Interviewer: The target is a barstar (barnase inhibitor) domain-containing protein from Actinomycetes: MPFPRPPIRSELPWLTSGPLWRIHVDGQEELDAFLHRWDYERVILEGSRMTTRASAHAHLHEVFDLAAWAGPNWDAFNDAFGHWVTQHDGIRLAVIWRDLDIAAAAAPASTAEMVWGLLECKVGDMPTLNPRNTAEITMDLFVVGDGDDFDRPT

The starting binder is a nanobody: QVQLQESGGGLVQAGGSLRLSCTTSGFTDSSAFVSWFRQAPGEEREFVGEIRYSGDRARYADSVKGRFTISRDNAKNTFYLQMNSLKTEDTAVYYCARHPASFWELFNPDANPWGQGTQVTVSS

Computed backbone of the complex, before any changes:
């Protein structure tokens, strides 16, 4: 029996925006407490460091401590991340993206590509799309910001 | 239609001050942001700072914290970037931009095209 995904919406009922959870900065303490309670490993993406395609991929490789490779491309990340997942089987991973609005303002097309690429990297959450993947990692994506359509506690 | 126009650039000696203006029109969303970016020749665009249109929640890049301040006037149609203690590495073309509060509008390539900006040159 696979381990259930933590019930994010039950634990944080003010979150309505999934599967890419948009969290207002006012909710960050409650998010941090939830992630701690469920033993999430945390990775922080700093949008202010991701203002070009090249810098975005460099930062992504840096935060996962992946081998540095030439060129900003998803094939290189997917290969390295797939290996990373096999060495971290059984964890819960929270990818927390700060200042994504800064990245998007500077490089909207590159930032959109990063968002969609990370959503596609939710390995093991869609078994029908990847039936051969036996790694059991829970991956949840959060964006922290202060725009009006970010979810906030009451 | 939203319009933004930068002004106030010029030549200034290191240690000096300069105030840039961003005149806005067509803003109907008080939760949107007015942001400043800069780009030096041969370099990538760099975030400088932003302020919510309502005037709260200003944020700054680490490279300018304590030296630059963003503010708006009482009439709400002009935003300022006050630049103090200027350094030669602050030399760049400065752009103001609006970005919407709506998350998915951030990725619309037509929402915030880059204009011509205003040149700031800091001499030693």
């Amino acid at each position: 029996m696979p381990f259930p995904r933590p019930p994010i919406r039950s634990e944080l009922p003010w979150l309505t925006s999934g599967p890419l959870w948009r969290i207002h900065v006012d909710g960050q303490e409650e998010l941090d407490a939830f992630l701690h309670r469920w033993d999430y490993e945390r990775v922080i993406l700093e949008g202010s460091r991701m203002t070009t395609r090249a810098s975005a991929h460099a930062h992504l490789h840096e935060v996962f401590d992946l081998a540095a490779w030439a060129g900003p491309n998803w094939d290189a990340f997917n290969d390295a991340f797939g290996h990373w997942v096999t060495q971290h089987d059984g964890i819960r991973l929270a990818v927390i993206w700060r200042d994504l609005d800064i990245a998007a303002a500077a490089a909207p097309a590159s930032t959109a590509e990063m968002v969609w690429g990370l959503l596609e990297c939710k390995v093991g959450d869609m078994p029908t799309l990847n039936p051969r993947n036996t790694a059991e990692i829970t991956m949840d994506l959060f964006v922290v910001g202060d725009g009006d359509d970010f979810d906030r506690p009451t | 239609q939203v319009q933004l126009q930068e002004s106030g650039g010029g030549l200034v000696q290191a240690g000096g001050s300069l105030r840039l203006s961003c005149t806005t029109s067509g803003f109907t969303d008080s939760s949107a942001f007015v942001s400043w970016f800069r780009q030096a020749p041969g370099e990538e665009r760099e975030f400088v700072g932003e302020i919510r249109y309502s005037g709260d929640r200003a944020r700054y890049a680490d490279s300018v914290k304590g030296r630059f301040t963003i503010s708006r006037d009482n009439a709400k149609n002009t935003f300022y970037l006050q630049m103090n203690s200027l350094k030669t590495e602050d030399t760049a073309v400065y752009y103001c931009a609006r970005h919407p509060a709506s998350f998915w509008e951030l990725f619309n390539p037509d929402a915030n095209p880059w204009g011509q900006g205003t040149q700031v040159t800091v001499s030693s």

How does it sit?

Designer: All structures and binding outcomes here are computed rather than measured. Numbering runs sequentially along each chain, without an antibody scheme. The binder's CDR2 arginines, Arg52, Arg57 and Arg59, form salt bridges to target loops carrying Asp99, Asp101 and Asp146. In CDR3, Phe103 lies against target Leu20, Arg22 and Phe150, while Leu106 and Phe107 rest on a helical surface around target Ala104.

Interviewer: Would Leu106 to Ile with Asp110 to Ser be expected to raise or lower binding?

Designer: Raise it, most likely, so this variant becomes the incumbent, the design later mutations build on. The pose shifts, and binder residue 106 trades target Asp101 and Ala104 for Leu100. Ser110 grazes target Pro108, where the aspartate had no steady contact. This comparison cannot separate the two mutations.

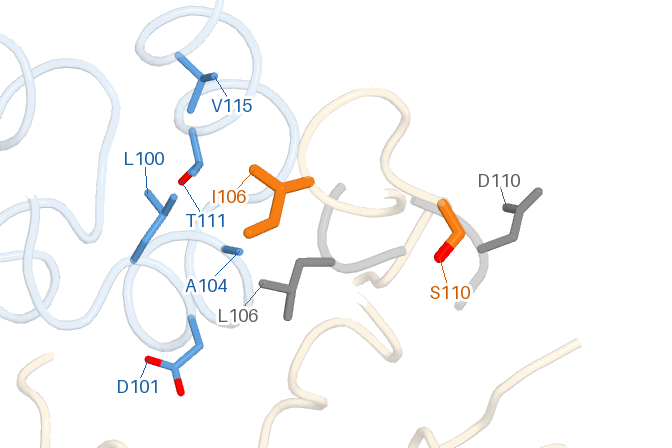
Leu106 to Ile and Asp110 to Ser, old side chains gray and new orange, with target Leu100, Asp101 and Ala104 in blue. In every panel, a dashed line is a polar contact in that particular model; the text follows the consensus of the predictions, so the two can differ.

Interviewer: Is the Ser102 to Asp variant predicted to bind more tightly than the incumbent?

Designer: No, less tightly, by prediction. The serine only brushes target Asp149, and the aspartate puts a negative charge beside it, which probably causes repulsion in this pose.

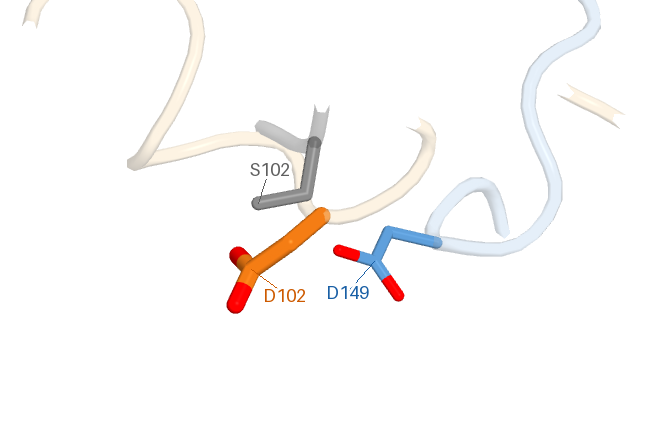
Ser102 to Asp, with target Asp149.

Interviewer: Tell me if Arg59 to Leu compromises modelled binding.

Designer: Yes, predicted binding is severely compromised. Leucine cannot replace the arginine's salt bridge to target Asp99, and no reliable pose emerges. That charge pair may help anchor CDR2.

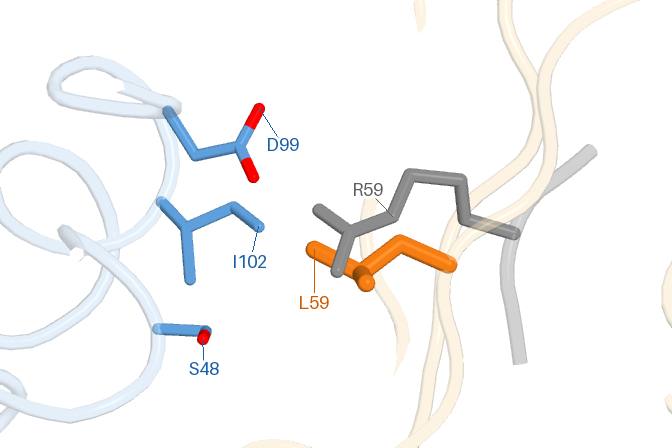
Arg59 to Leu, with target Ser48, Asp99 and Ile102.

Interviewer: Does combining Ser102 to Asp, Trp104 to Gly and Asn112 to Trp leave computed affinity intact?

Designer: Predicted affinity actually increases, and all three are kept. In a shifted pose, Asp102 hydrogen-bonds to the backbone of target Asp148, despite nearby like charges. Gly104 makes a backbone hydrogen bond to target Asp149, where tryptophan had no lasting contact, and Trp112 rests on target Ala105, which asparagine only skimmed. Glycine may let the loop accommodate the aspartate, but the gain belongs to the set.

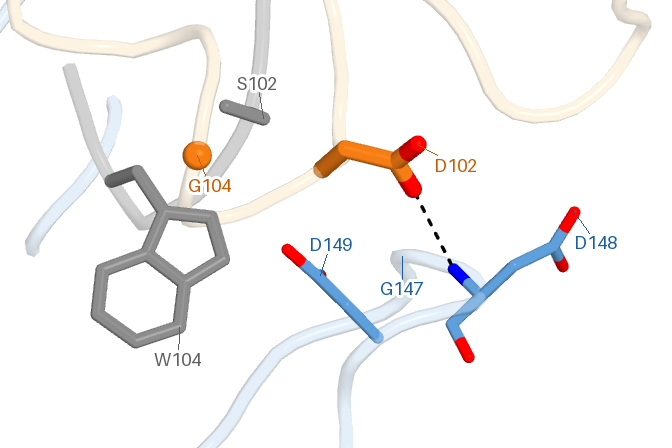
Ser102 to Asp and Trp104 to Gly, with target Gly147, Asp148 and Asp149.

Interviewer: Would Ser31 to Ala, Phe33 to Tyr and Arg52 to Phe together be expected to raise or lower binding?

Designer: Lower it sharply, most likely. Light contacts become firmer, with Ala31 against target Gly147 and Tyr33 hydrogen-bonded to target Asp146. But the salt bridges from Arg52 to target Asp146 and from Arg57 to target Asp99 disappear, which may outweigh those gains.

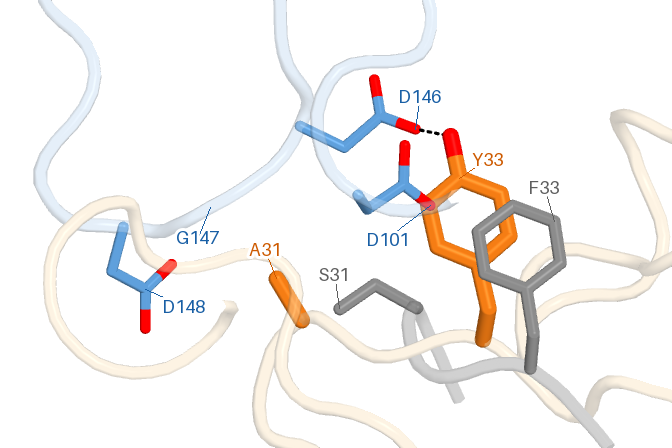
Phe33 to Tyr and Ser31 to Ala, with target Asp101, Asp146 and Gly147.

Interviewer: Is Ala101 to Gln expected to give tighter binding?

Designer: No, predicted binding is far weaker. The binder's alanine fits against target Asp146, and with glutamine the complex cannot be placed with confidence. The longer side chain may disturb a close fit.

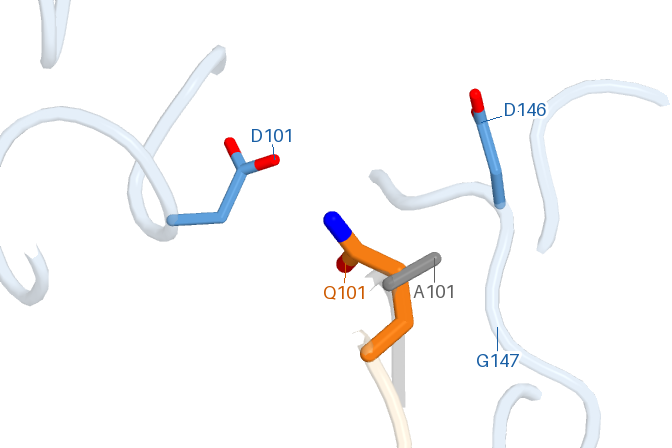
Ala101 to Gln, laid onto the incumbent's pose, with target Asp101, Asp146 and Gly147.

Interviewer: Tell me if Asp102 to Ser with Ile106 to Leu compromises computed binding.

Designer: Yes, heavily, in the prediction. Serine loses the hydrogen bond to the target's Asp148 backbone and merely grazes that loop. Ile106 now touches target Leu100, Asp101 and Ala104, whereas leucine keeps only Asp101. Both parts of CDR3 seem to loosen.

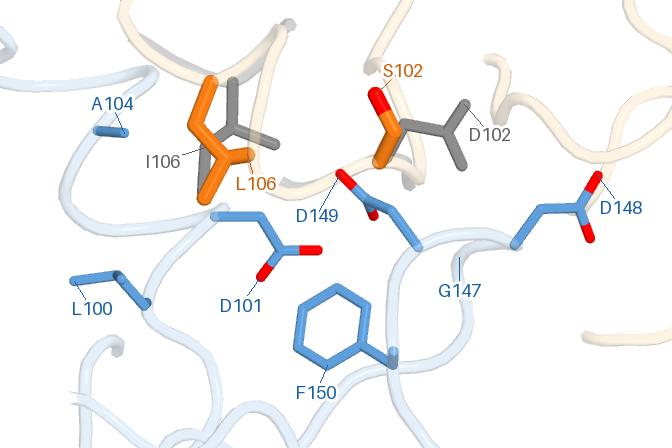
Ile106 to Leu and Asp102 to Ser, with target Leu100, Asp101, Ala104 and Asp148.

Interviewer: Does His99 to Asn leave predicted affinity intact?

Designer: Computed affinity rises, making this the incumbent. The binder's histidine hydrogen-bonds to the backbone of target Asp101 and leans on that residue and target Ala105. Asparagine also hydrogen-bonds to that aspartate, while binder Ala101 gains a backbone-to-backbone hydrogen bond with target Gly147. The smaller polar residue may let CDR3 settle closer.

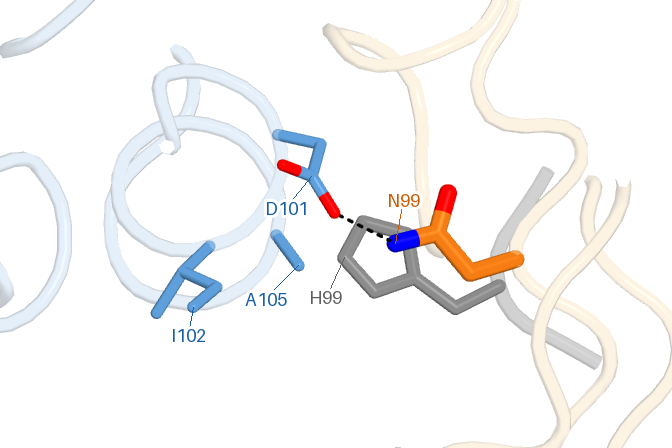
His99 to Asn, with target Asp101, Ile102 and Ala105.

Interviewer: Would Phe103 to Glu be expected to raise or lower binding?

Designer: Lower it greatly, most likely, with no dependable pose. The ring nestles among target Leu20, Arg22, Leu100, Val143 and Phe150. A carboxylate presumably suits this largely nonpolar site poorly, even with an arginine nearby.

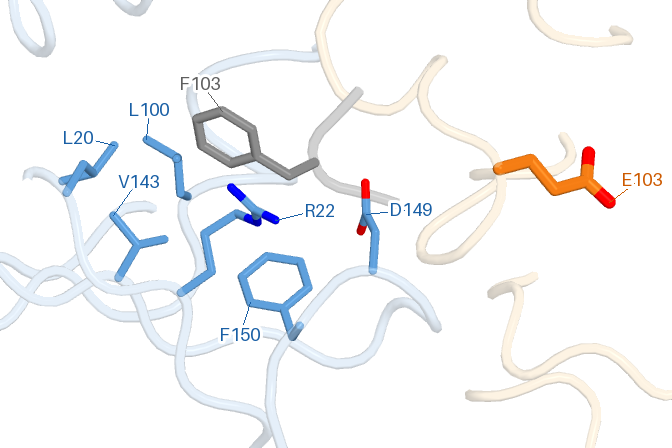
Phe103 to Glu, laid onto the incumbent's pose, with target Leu20, Arg22, Leu100 and Phe150.

Interviewer: Is the Phe107 to Gly variant expected to bind more tightly?

Designer: No, it is predicted to bind much less tightly, and its placement is uncertain. Phenylalanine covers target Leu100, Ala104, Thr111, Ala112 and Val115. Glycine has no side chain to bury against that surface.

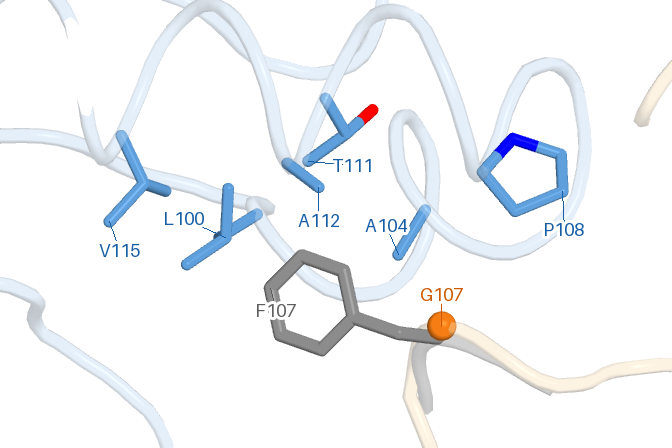
Phe107 to Gly, with target Leu100, Ala104, Thr111, Ala112 and Val115.

Interviewer: Tell me if Asn99 to Phe compromises predicted binding.

Designer: Yes, modelled binding falls steeply, and no convincing pose remains. Phenylalanine cannot supply the side-chain hydrogen bonding that asparagine offers target Asp101, and its bulk may crowd the site.

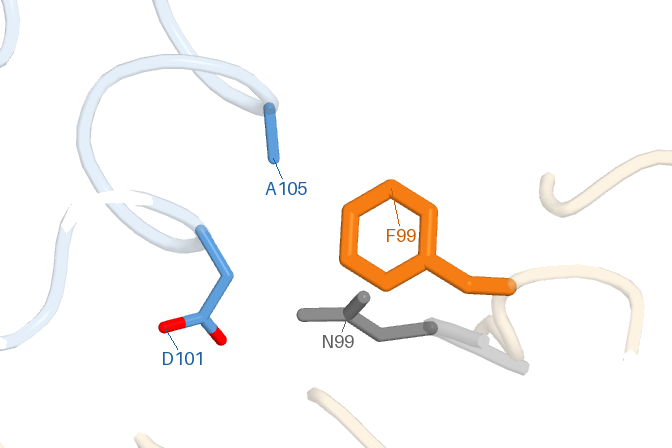
Asn99 to Phe, laid onto the incumbent's pose, with target Asp101 and Ala105.

Interviewer: Does Ala101 to Arg with Pro109 to Ile leave modelled affinity intact?

Designer: No, predicted affinity drops. The arginine forms salt bridges with target Asp101 and Asp146, but the backbone bond to target Gly147 goes, and binder Arg52 and Arg57 each lose a salt bridge. Ile109 also gives up proline's contact with target Ala105 and Pro108. Either mutation could be responsible.

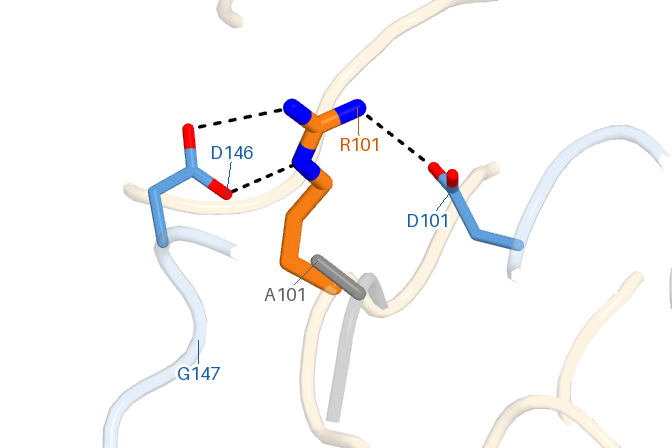
Ala101 to Arg, with target Asp101, Asp146 and Gly147.

Interviewer: Is Arg52 to Lys predicted to raise or lower binding?

Designer: Neither; expected binding is about the same, and the incumbent keeps arginine. Lysine preserves the salt bridge to target Asp146, although binder Ala101 loses its backbone bond to target Gly147. Positive charge appears to be what matters at binder position 52.

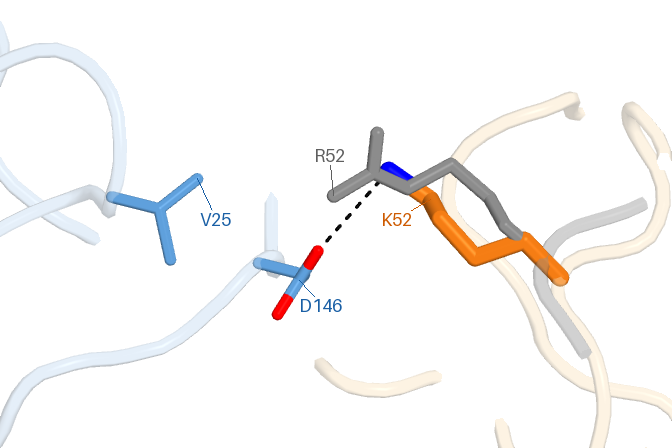
Arg52 to Lys, with target Val25 and Asp146.

Interviewer: Is the Glu50 to Asp variant expected to bind more tightly?

Designer: Yes, more tightly in the prediction, and it becomes the incumbent. The CDR2 glutamate sits close to target Asp101, while the shorter aspartate has no steady target contact. Drawing the charge back probably eases repulsion.

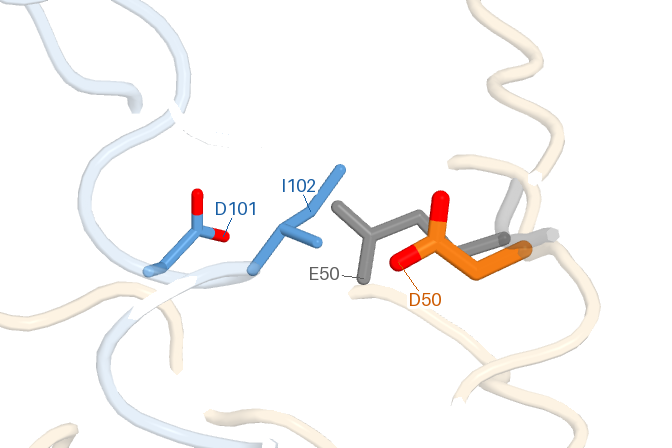
Glu50 to Asp, with target Asp101 and Ile102.

Interviewer: Tell me if Asp102 to Thr compromises modelled binding.

Designer: No, predicted binding is essentially intact, though the incumbent keeps aspartate. Threonine lies against target Gly147 and Asp149, giving up both the hydrogen bond to the target's Asp148 backbone and the unfavorable charge. Those effects may cancel.

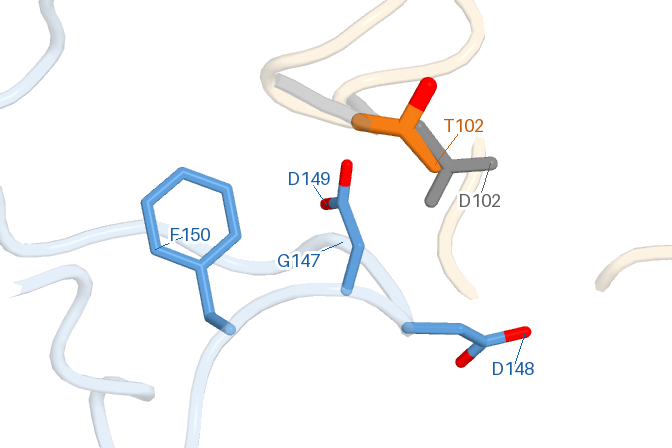
Asp102 to Thr, with target Gly147, Asp148 and Asp149.

Interviewer: Do Arg52 to Lys, Ala101 to Gly and Ile106 to Leu together leave predicted affinity intact?

Designer: No, computed affinity drops. Lysine keeps the salt bridge to target Asp146. Glycine retains the backbone bond to target Gly147 but loses alanine's contact with target Asp146, and leucine no longer reaches target Ala104. Lost packing is a plausible cause.

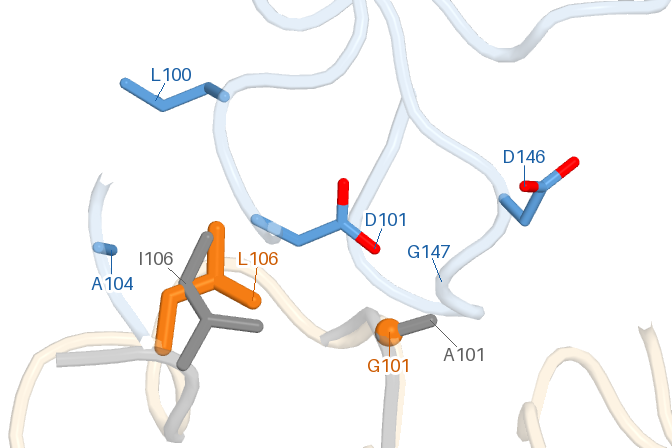
Ile106 to Leu and Ala101 to Gly, with target Leu100, Ala104, Asp146 and Gly147.

Interviewer: Would Phe107 to Leu be expected to raise or lower binding?

Designer: Lower it, most likely. Leucine still meets target Leu100 but misses target Ala104, Thr111 and Ala112. This patch seems to need the ring's breadth as well as its hydrophobicity.

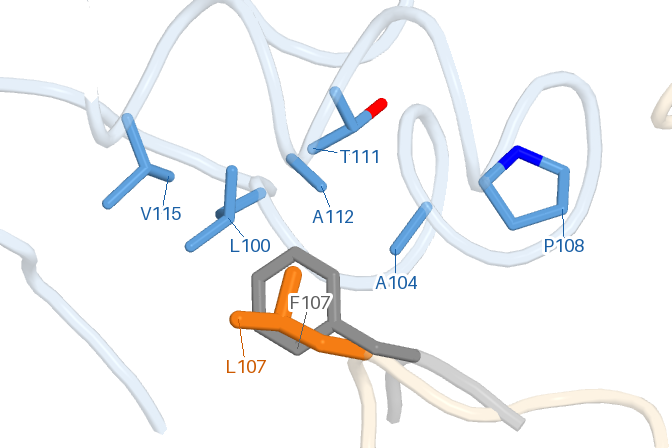
Phe107 to Leu, with target Leu100, Ala104, Thr111 and Ala112.

Interviewer: Is Ile106 to Leu alone expected to give tighter binding?

Designer: No, predicted binding weakens. Contact with target Leu100 and Asp101 remains, but that with target Ala104 is lost. The two side chains are the same size, so isoleucine's branching near the backbone probably fits better.

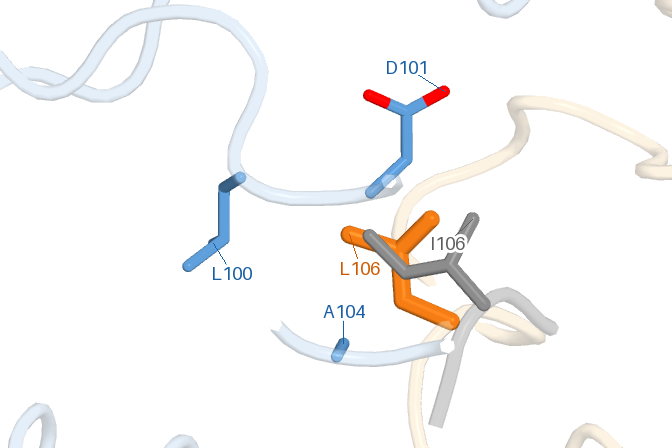
Ile106 to Leu, with target Leu100, Asp101 and Ala104.

Interviewer: Which design is best overall?

Designer: The one carrying Glu50 to Asp, His99 to Asn, Ser102 to Asp, Trp104 to Gly, Leu106 to Ile, Asp110 to Ser and Asn112 to Trp. It is predicted to bind far better than the start, with a confidently modelled interface.

Its sequence is: QVQLQESGGGLVQAGGSLRLSCTTSGFTDSSAFVSWFRQAPGEEREFVGDIRYSGDRARYADSVKGRFTISRDNAKNTFYLQMNSLKTEDTAVYYCARNPADFGEIFNPSAWPWGQGTQVTVSS

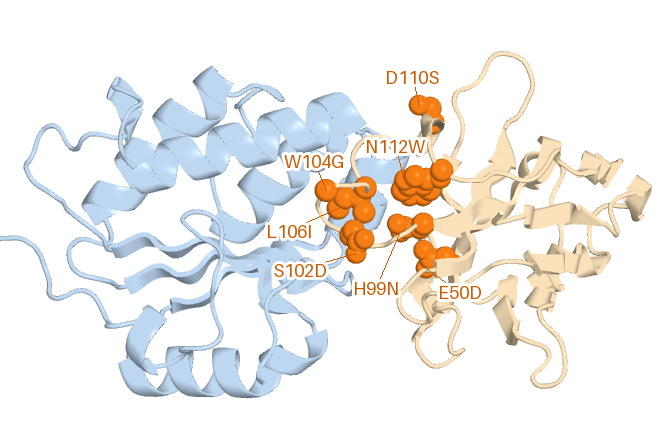
The final complex, with the target pale blue, the binder pale orange and side chains that differ from the start as orange spheres.

Interviewer: What does this target want from a binder?

Designer: The predictions favor positive charge facing its acidic loops and well-fitted nonpolar side chains on the adjoining surface. On the binder, that means arginine at 59, arginine or lysine at 52, phenylalanine at 103 and 107, and isoleucine at 106. They also favor a compact hydrogen-bonding asparagine at 99, a small alanine at 101 and the shorter acid at 50. Aspartate at 102 is favored in company with Gly104 and Trp112, and threonine then serves about as well.

They argue against bulky replacements at binder positions 99 and 101, an acid at 103, a smaller residue at 107, and giving up the CDR2 salt bridges.